Researcher: The binder covers a helical surface of a bacterial CBS domain-containing protein, along with nearby loops and both chain ends.

The target sequence is MTTLPSAGSLSISTVTGDPVARVVADATVADVANAMIADNVGAIVIGDDDRPAALVSERDVVRVVATGKDPNTVPALDVASTKLVWCDSDATVDQVANQMMEHYIRHVLVEHDGIPAGIVSARDLLGVYCSDAVLDSD

The starting binder is SEEEEERARRYERTARRLLYIIRRLIESDDPDEAFREAFELLEEQFEGSEEALDLIRAAHLDIAEREDEDDDVKFLRMLAVIREALRIMERQ

Modelled complex:
């Protein structure tokens, strides 16, 4: 069967994503930005390790600055997304991509046995779909 | 059969070309131009199937209207469209 690459059937657990990095509930947008740089991640969760309450992305931080607000005074919760979408570590790349498209989101949280295991982004999935191994296969 | 093998090789070549083009365009510093160029190339690759072309053109308009959506998610949508277009051509 000839198809566009079969990378979509890979388990999401094989995708290199970001570790779950978090800030406290009363953190500011500036605190989030600093955590992103310190942990080298594109998304930060707010809340307990077992039960994240919200997620702040780089886009959210940029929006604060672009609208003229002071990141040092804006609570992270005021700009965070509370629409958290989860996948099991056994989900496929295709299933997670479909979740992103269906829910209009670019990050999905990965859980293993109910424990947060990581965060994958649309960019991570594109990297898998367009990997050198896929591009060089004949 | 030889005909089935030729069709499969053609689909594989097309898929590889499209993925290579998309990978280069994803790395572009001008996403709007990248999407436009990608869809122009898609239309060239599927010009032999009116049904696939209709799908490609509809997807182009849909993605162009998603001004607030993340570009990487838009690229995921484009890959999904490519997969569906290939399925359409396989039936034909």
């Amino acid at each position: 069967m000839t198809t566009l690459p079969s990378a979509g059937s890979l388990s999401i657990s094989t995708v290199t994503g970001d570790p779950v990095a978090r800030v406290v509930a009363d953190a500011t947008v500036a605190d989030v930005a600093n955590a992103m740089i310190a942990d080298n991640v594109g998304a930060i969760v707010i809340g307990d390790d077992d039960r994240p309450a919200a997620l702040v992305s780089e886009r959210d931080v940029v929006r604060v600055v672009a609208t003229g607000k002071d990141p040092n005074t804006v609570p992270a919760l005021d700009v965070a997304s509370t629409k958290l979408v989860w996948c099991d570590s056994d989900a496929t790349v295709d299933q997670v991509a479909n979740q992103m498209m269906e829910h209009y989101i670019r990050h999905v949280l990965v859980e293993h046995d109910g424990i947060p295991a990581g965060i994958v982004s649309a960019r991570d999935l594109l990297g898998v779909y367009c990997s050198d191994a896929v591009l060089d296969s004949d | 059969s030889e005909e089935e093998e030729e069709r499969a090789r053609r689909y594989e070549r097309t898929a590889r070309r499209l993925l290579y083009i998309i990978r280069r365009l994803i790395e572009s510093d001008d996403p709007d131009e990248a999407f436009r160029e990608a869809f122009e190339l898609l239309e060239e690759q599927f010009e032999g199937s009116e049904e696939a072309l209709d799908l490609i053109r509809a997807a182009h308009l849909d993605i162009a209207e998603r001004e607030d959506e993340d570009d990487d998610v838009k690229f995921l949508r484009m890959l999904a469209v490519i997969r569906e277009a290939l399925r359409i051509m396989e039936r034909q």

How do they meet?

Modeller: Binder helices 1 and 4 lie against a greasy target patch around Met101, Leu126 and Tyr129, bordered by charged residues. All structures and outcomes here are computed, and none comes from an experiment. Each candidate is compared with the incumbent, the best design so far.

Researcher: Take R16K with D62E. Binder Arg16, in helix 1, forms a salt bridge with target Asp138; Asp62, in helix 3, has no lasting contact.

Modeller: Predicted binding is stronger, making this the incumbent. Lys16 hydrogen-bonds to the target's Ser137 backbone, while Glu62 stays uninvolved. Binder Tyr20 and Arg66 now meet target Leu135 and Tyr104, which may explain the gain.

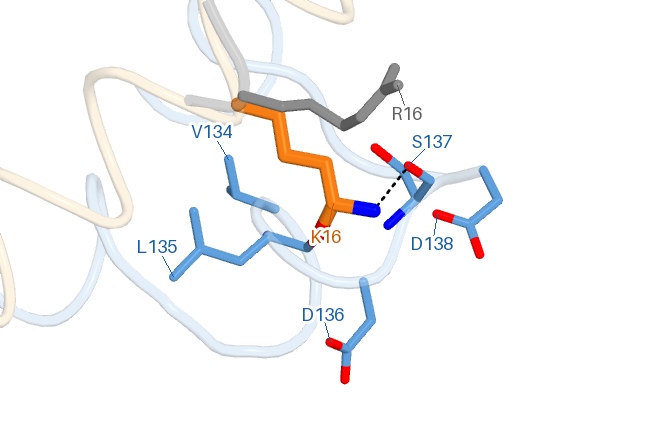
R16K near target Ser137 and Asp138, with the old side chain gray, the new one orange and target residues blue. Throughout, dashed lines are the polar contacts of just the one model drawn; the discussion ignores those that don't recur across predictions.

Researcher: What about R66N, L79N and R83M? Binder loop residue Arg66 touches target Tyr104. In helix 4, Leu79 rests on target Tyr129, and Arg83 touches Leu4 and pairs with Asp94.

Modeller: These are expected to hurt. The binder shifts, Asn66 loses Tyr104, and Met83 keeps Leu4 but cannot form the salt bridge. Asn79 still meets Tyr129, though a polar amide probably suits that ring less well.

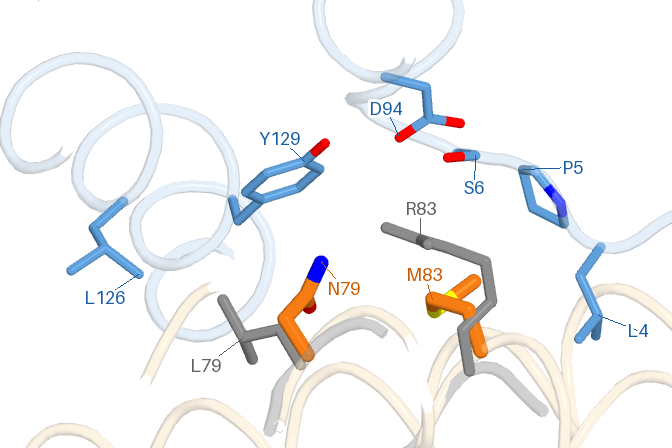
R83M and L79N near target Leu4, Asp94 and Tyr129.

Researcher: And E12V with I26T, in helix 1? Binder Glu12 grazes target Thr3, and Ile26 lies against Arg123 and Leu126.

Modeller: Predicted binding is much weaker. Val12 brushes target Leu135, and Thr26 hardly reaches either former partner. The smaller, more polar threonine plausibly leaves Leu126 poorly covered.

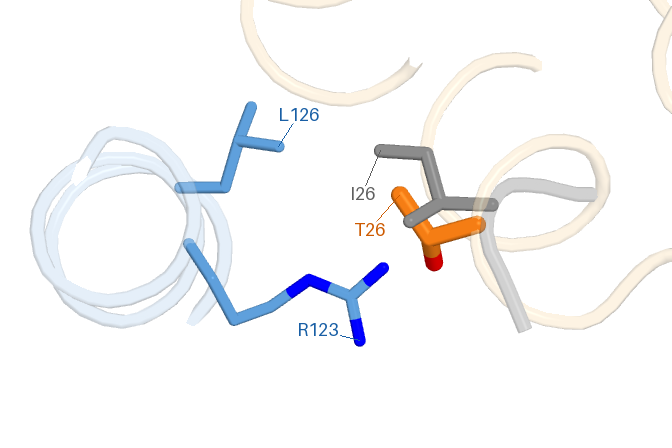
I26T beside target Arg123 and Leu126.

Researcher: Consider V73I, L76V and I82L, in helix 4. Binder Val73 touches target Met101 and Arg106, and Ile82 skims Leu4. Leu76 nestles among target Ala97, Met100, Met101, Ala122, Leu125, Leu126 and Tyr129.

Modeller: They are expected to hurt badly, and no reliable binding arrangement emerges. Valine may underfill the pocket while isoleucine crowds position 73, but there are no dependable contacts to check this against.

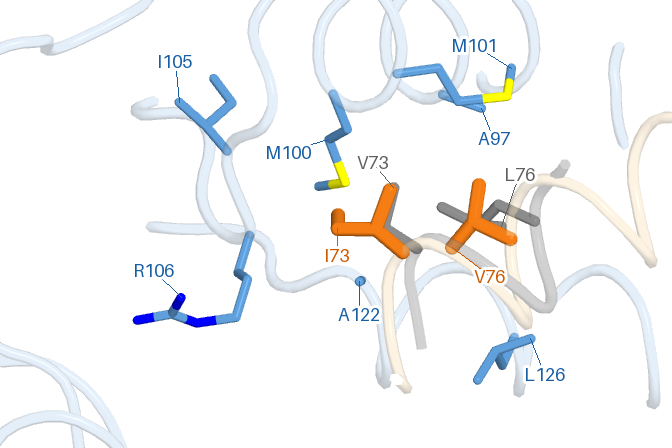
L76V and V73I among target Met101, Arg106 and Leu126.

Researcher: How do Y20D, R66N and L76M fare? Binder Tyr20, in helix 1, leans on target Leu135, Arg66 on Tyr104, and Leu76 fills that pocket.

Modeller: Predicted binding is far weaker. Asp20 loses its partner and Asn66 only grazes Tyr104. Met76 stays in the pocket but gives up Met100, Leu126 and Tyr129. Nonpolar contact thins at every edited site, so the cost may be shared.

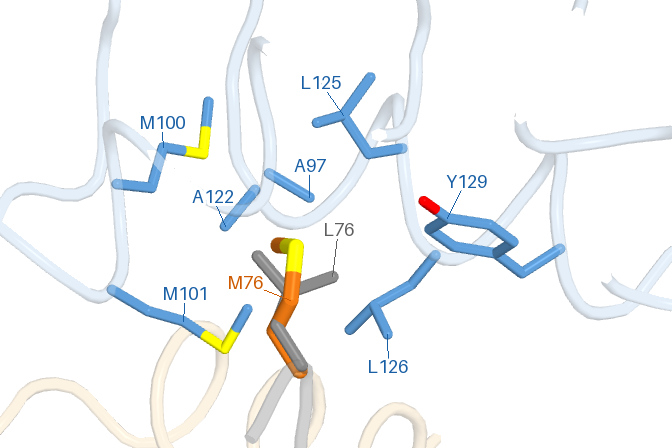
L76M among target Ala97, Met101, Leu126 and Tyr129.

Researcher: What of Y11G, Y20R and R77L? Binder Tyr11, in helix 1, touches target Pro5, and Tyr20 touches Leu135. Arg77, in helix 4, lies against target Met101 and hydrogen-bonds to its backbone.

Modeller: Expect these to hurt considerably. Gly11 loses Pro5, and Leu77 keeps Met101 without the hydrogen bond. Arg20 retains Leu135 and bonds to its backbone. Binder Asp72 also loses its salt bridge to target Arg106, and glycine may loosen helix 1.

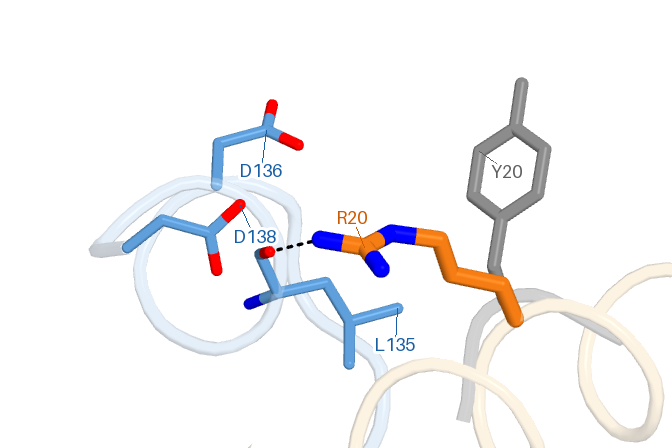
Y20R near target Leu135, Asp136 and Asp138.

Researcher: Take D70L with D72Y. Binder loop residue Asp70 forms salt bridges with target Arg59 and Arg106. Asp72, in helix 4, pairs with Arg106 and Arg123 and touches Ala122 and Leu126.

Modeller: Predicted binding is much weaker, with no trustworthy placement of the binder. The likely cause is that bulky, neutral side chains leave the target's arginine cluster without these negative partners.

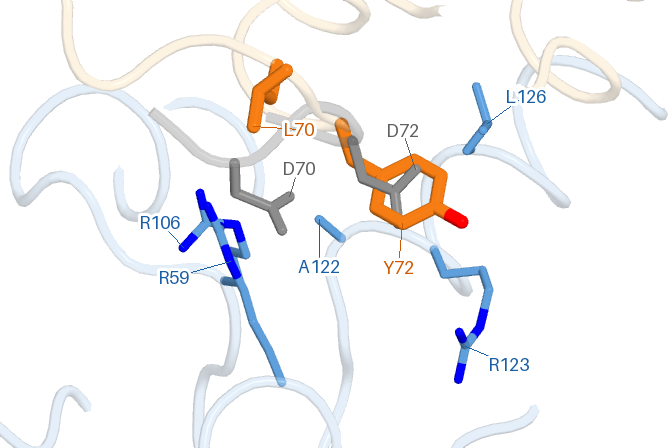
D72Y and D70L beside target Arg59, Arg106 and Arg123.

Researcher: And E69V with D72W? Binder Glu69, in the loop, brushes target Tyr104, while Asp72 bridges Arg106 and Arg123.

Modeller: The pair is expected to hurt severely, and again the complex is too uncertain to read. Asp70 remains, which suggests it cannot compensate when a large ring replaces the charge at 72.

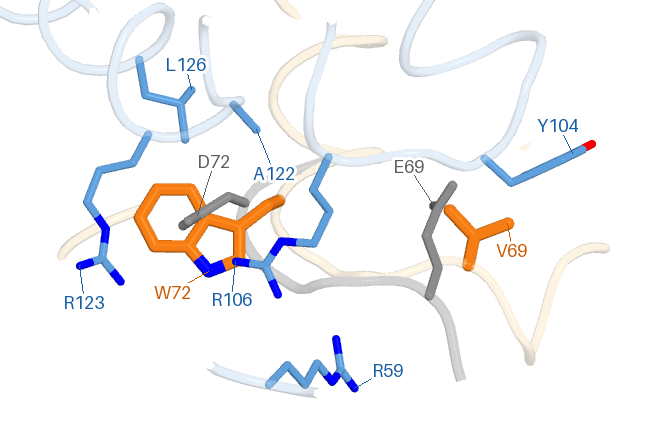
D72W and E69V near target Tyr104, Arg106 and Arg123.

Researcher: What about A8R, A15Y and L79I? Binder Ala8 and Ala15, in helix 1, make no regular contact; Leu79 rests on target Tyr129.

Modeller: These are expected to help, and the candidate becomes the incumbent. Tyr15 reaches target Pro5, Ile79 keeps Tyr129, and Arg8 finds no partner. Binder Leu19 trades target Leu4 for Ala133. A ring against proline is a plausible gain, though no edit is isolated.

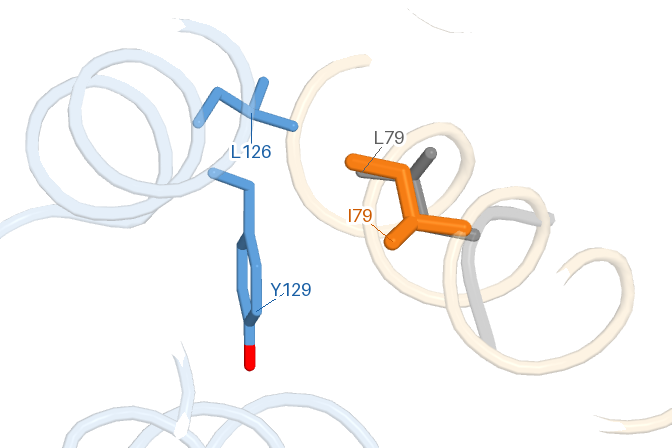
L79I beside target Leu126 and Tyr129.

Researcher: How about R17Y with E69V? Binder Arg17, in helix 1, just reaches target Val134, and Glu69 just reaches Tyr104.

Modeller: Predicted binding is about the same, so the incumbent stays. Tyr17 has no lasting contact, while Val69 settles against Tyr104. Valine seems tolerable here, pointing to D72W as the main trouble in the earlier pair.

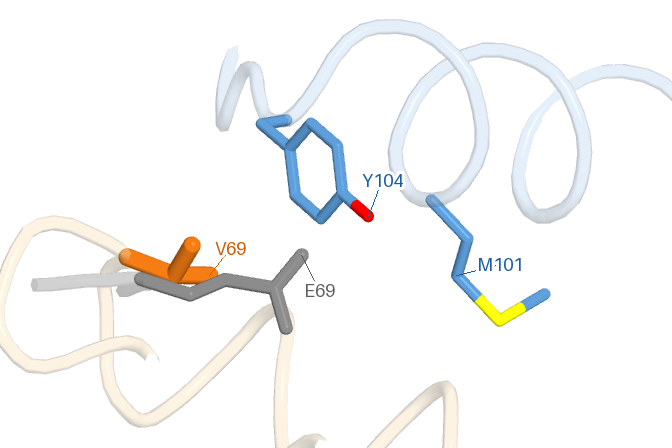
E69V near target Met101 and Tyr104.

Researcher: Consider Y20I with L76V. Binder Tyr20 now covers target Val134 and Leu135, and Leu76 touches Ala97, Met101, Ala122, Leu126 and Tyr129.

Modeller: Here predicted binding is weaker. Ile20 meets target Ala133 instead, and Val76 loses Ala122 and Tyr129, probably because it is too short. The complex does form, so valine alone seems insufficient to explain the earlier uncertain placement.

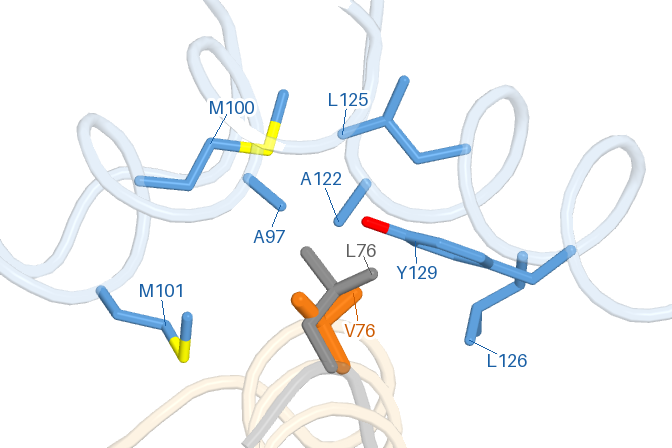
L76V among target Ala97, Met101, Ala122 and Tyr129.

Researcher: What of R13M, K16R and R17M, in helix 1? Binder Arg13 has no partner, Lys16 touches target Val134 with a hydrogen bond between their backbones, and Arg17 grazes Val134.

Modeller: Together they are expected to hurt. Arg16 bonds to the target's Asp132 backbone instead, and neither methionine engages. Losing the hold on Val134 may matter, as may removing positive charge near the target's acidic tail.

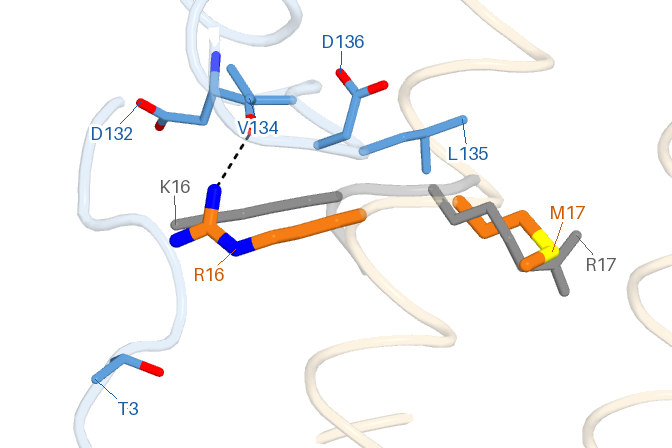
K16R and R17M near target Asp132, Val134 and Asp136.

Researcher: And F75A with R77Q, in helix 4? Binder Phe75 touches target Leu126, and Arg77 has its hydrogen bond to the Met101 backbone.

Modeller: Predicted binding is essentially unchanged, and neither edit is kept. Ala75 still touches Leu126, and Gln77 meets Met101 without the bond. Both the ring and the bond appear dispensable, although new contacts, such as binder Ile22 with target Cys130, may compensate.

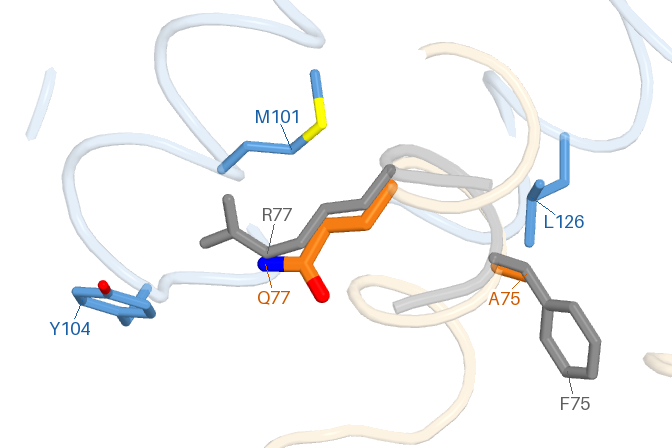
R77Q and F75A beside target Met101, Tyr104 and Leu126.

Researcher: Take R23K with L76I. Binder Arg23, in helix 1, lies against target Cys130, and Leu76 occupies the greasy pocket.

Modeller: They are expected neither to help nor to hurt, leaving the incumbent in place. Lys23 keeps Cys130. Ile76 gives up Ala97 and Tyr129 but adds Leu125, so a branched side chain of leucine's size apparently fills the pocket adequately.

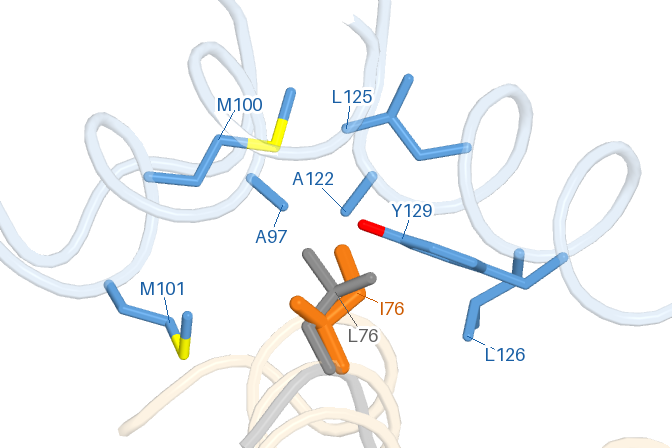
L76I among target Met101, Ala122, Leu125 and Leu126.

Researcher: How do Y15W and R83N fare? Binder Tyr15 sits on target Pro5, and Arg83 pairs with Asp94.

Modeller: Predicted binding is substantially weaker. Neither replacement keeps a contact, and binder Leu19 loses target Ala133. Tryptophan may fit poorly, while asparagine lacks the reach and charge for Asp94. Both candidates that remove Arg83 suffer, though each carries other edits.

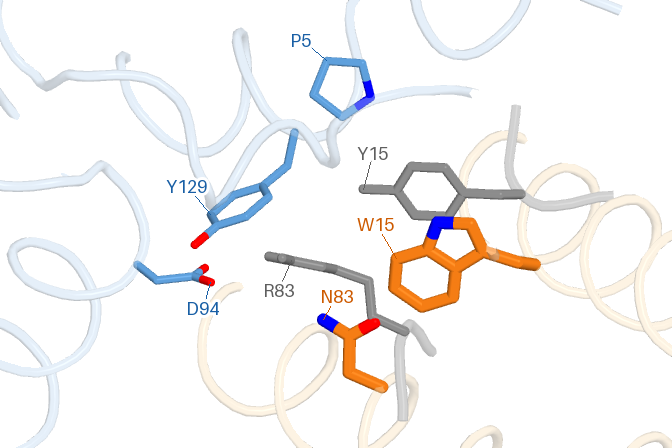
Y15W and R83N near target Pro5, Asp94 and Tyr129.

Researcher: What about I26D with R66W? Binder Ile26 touches target Leu126, while Arg66 lies against Tyr104 and hydrogen-bonds to it.

Modeller: These are expected to hurt a great deal. Asp26 gains a salt bridge to target Arg123, but Trp66 loses Tyr104, and binder Asp72 and Leu76 lose Leu126. Asp26 still touches that leucine, and placing charge against it may outweigh the new bridge.

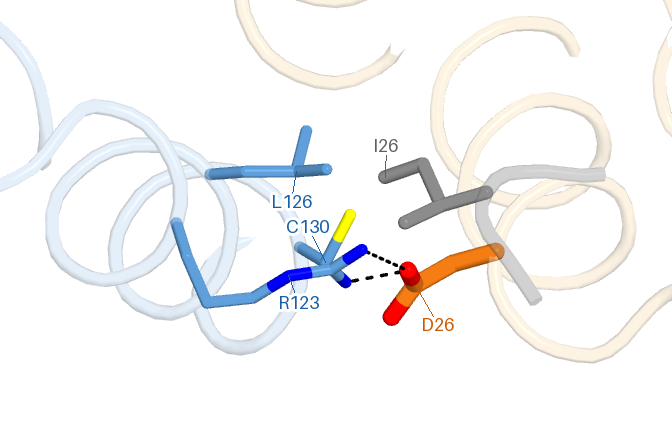
I26D beside target Arg123, Leu126 and Cys130.

Researcher: And E27D with E90M? Neither binder Glu27, in the loop after helix 1, nor Glu90, in helix 4, has a lasting contact.

Modeller: Predicted binding is stronger, and this becomes the incumbent. Asp27 forms a salt bridge with target Arg123, while Met90 lies against Thr2 and Leu4. Either could contribute: the acid reaches Arg123 without sacrificing Ile26, and methionine offers Leu4 a nonpolar partner.

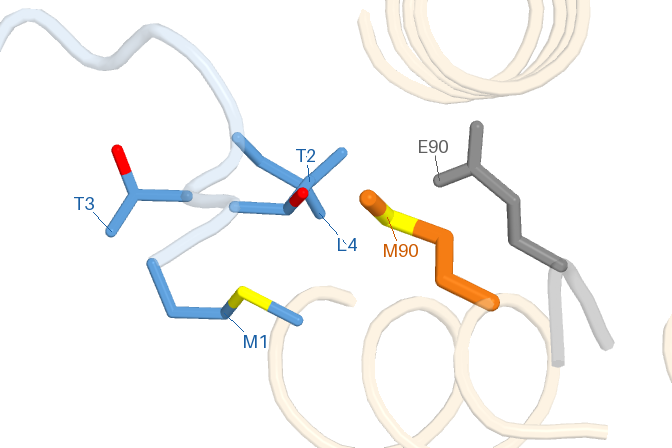
E90M near target Thr2, Thr3 and Leu4.

Researcher: Which design is best overall?

Modeller: That last candidate, carrying A8R, A15Y, R16K, E27D, D62E, L79I and E90M. Its predicted binding is far stronger than the starting binder's, and its interface is modelled with confidence.

Its sequence is SEEEEERRRRYERTYKRLLYIIRRLIDSDDPDEAFREAFELLEEQFEGSEEALDLIRAAHLEIAEREDEDDDVKFLRMIAVIREALRIMMRQ

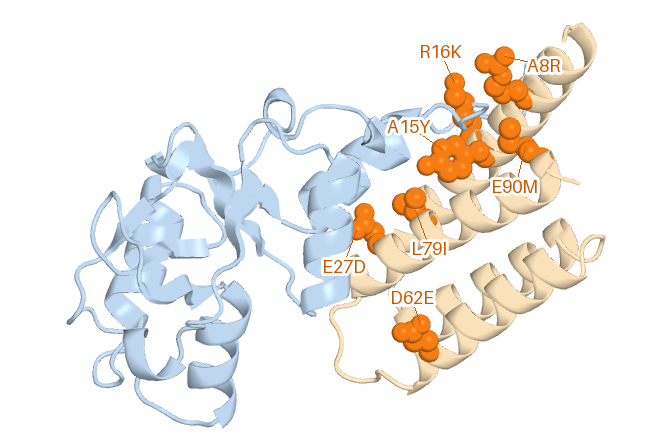
The final complex, with the target pale blue, the binder pale orange and side chains that differ from the start as orange spheres.

Researcher: What does this target want from a binder?

Modeller: The predictions favor a nonpolar center: leucine or isoleucine at binder position 76 between target Met101, Ala122 and Leu126, isoleucine at 26 against Leu126, and a branched hydrophobic residue at 79 against Tyr129.

Around it, they favor aspartates at binder positions 27, 70 and 72 facing the target's arginines, Arg83 opposite target Asp94, and Arg66 against target Tyr104. Binder Lys16 and Tyr20 hold the target's tail, and Met90 covers its other end. Tyr15 belongs to a favored set, but its Pro5 contact does not persist in the final model. Binder positions 69, 75 and 77 tolerate some change.

The predictions argue against large rings at 72, polar residues at 26, valine or methionine at 76, and replacing Arg66, Arg83 or Tyr20. Since edits come in groups, each preference remains an inference.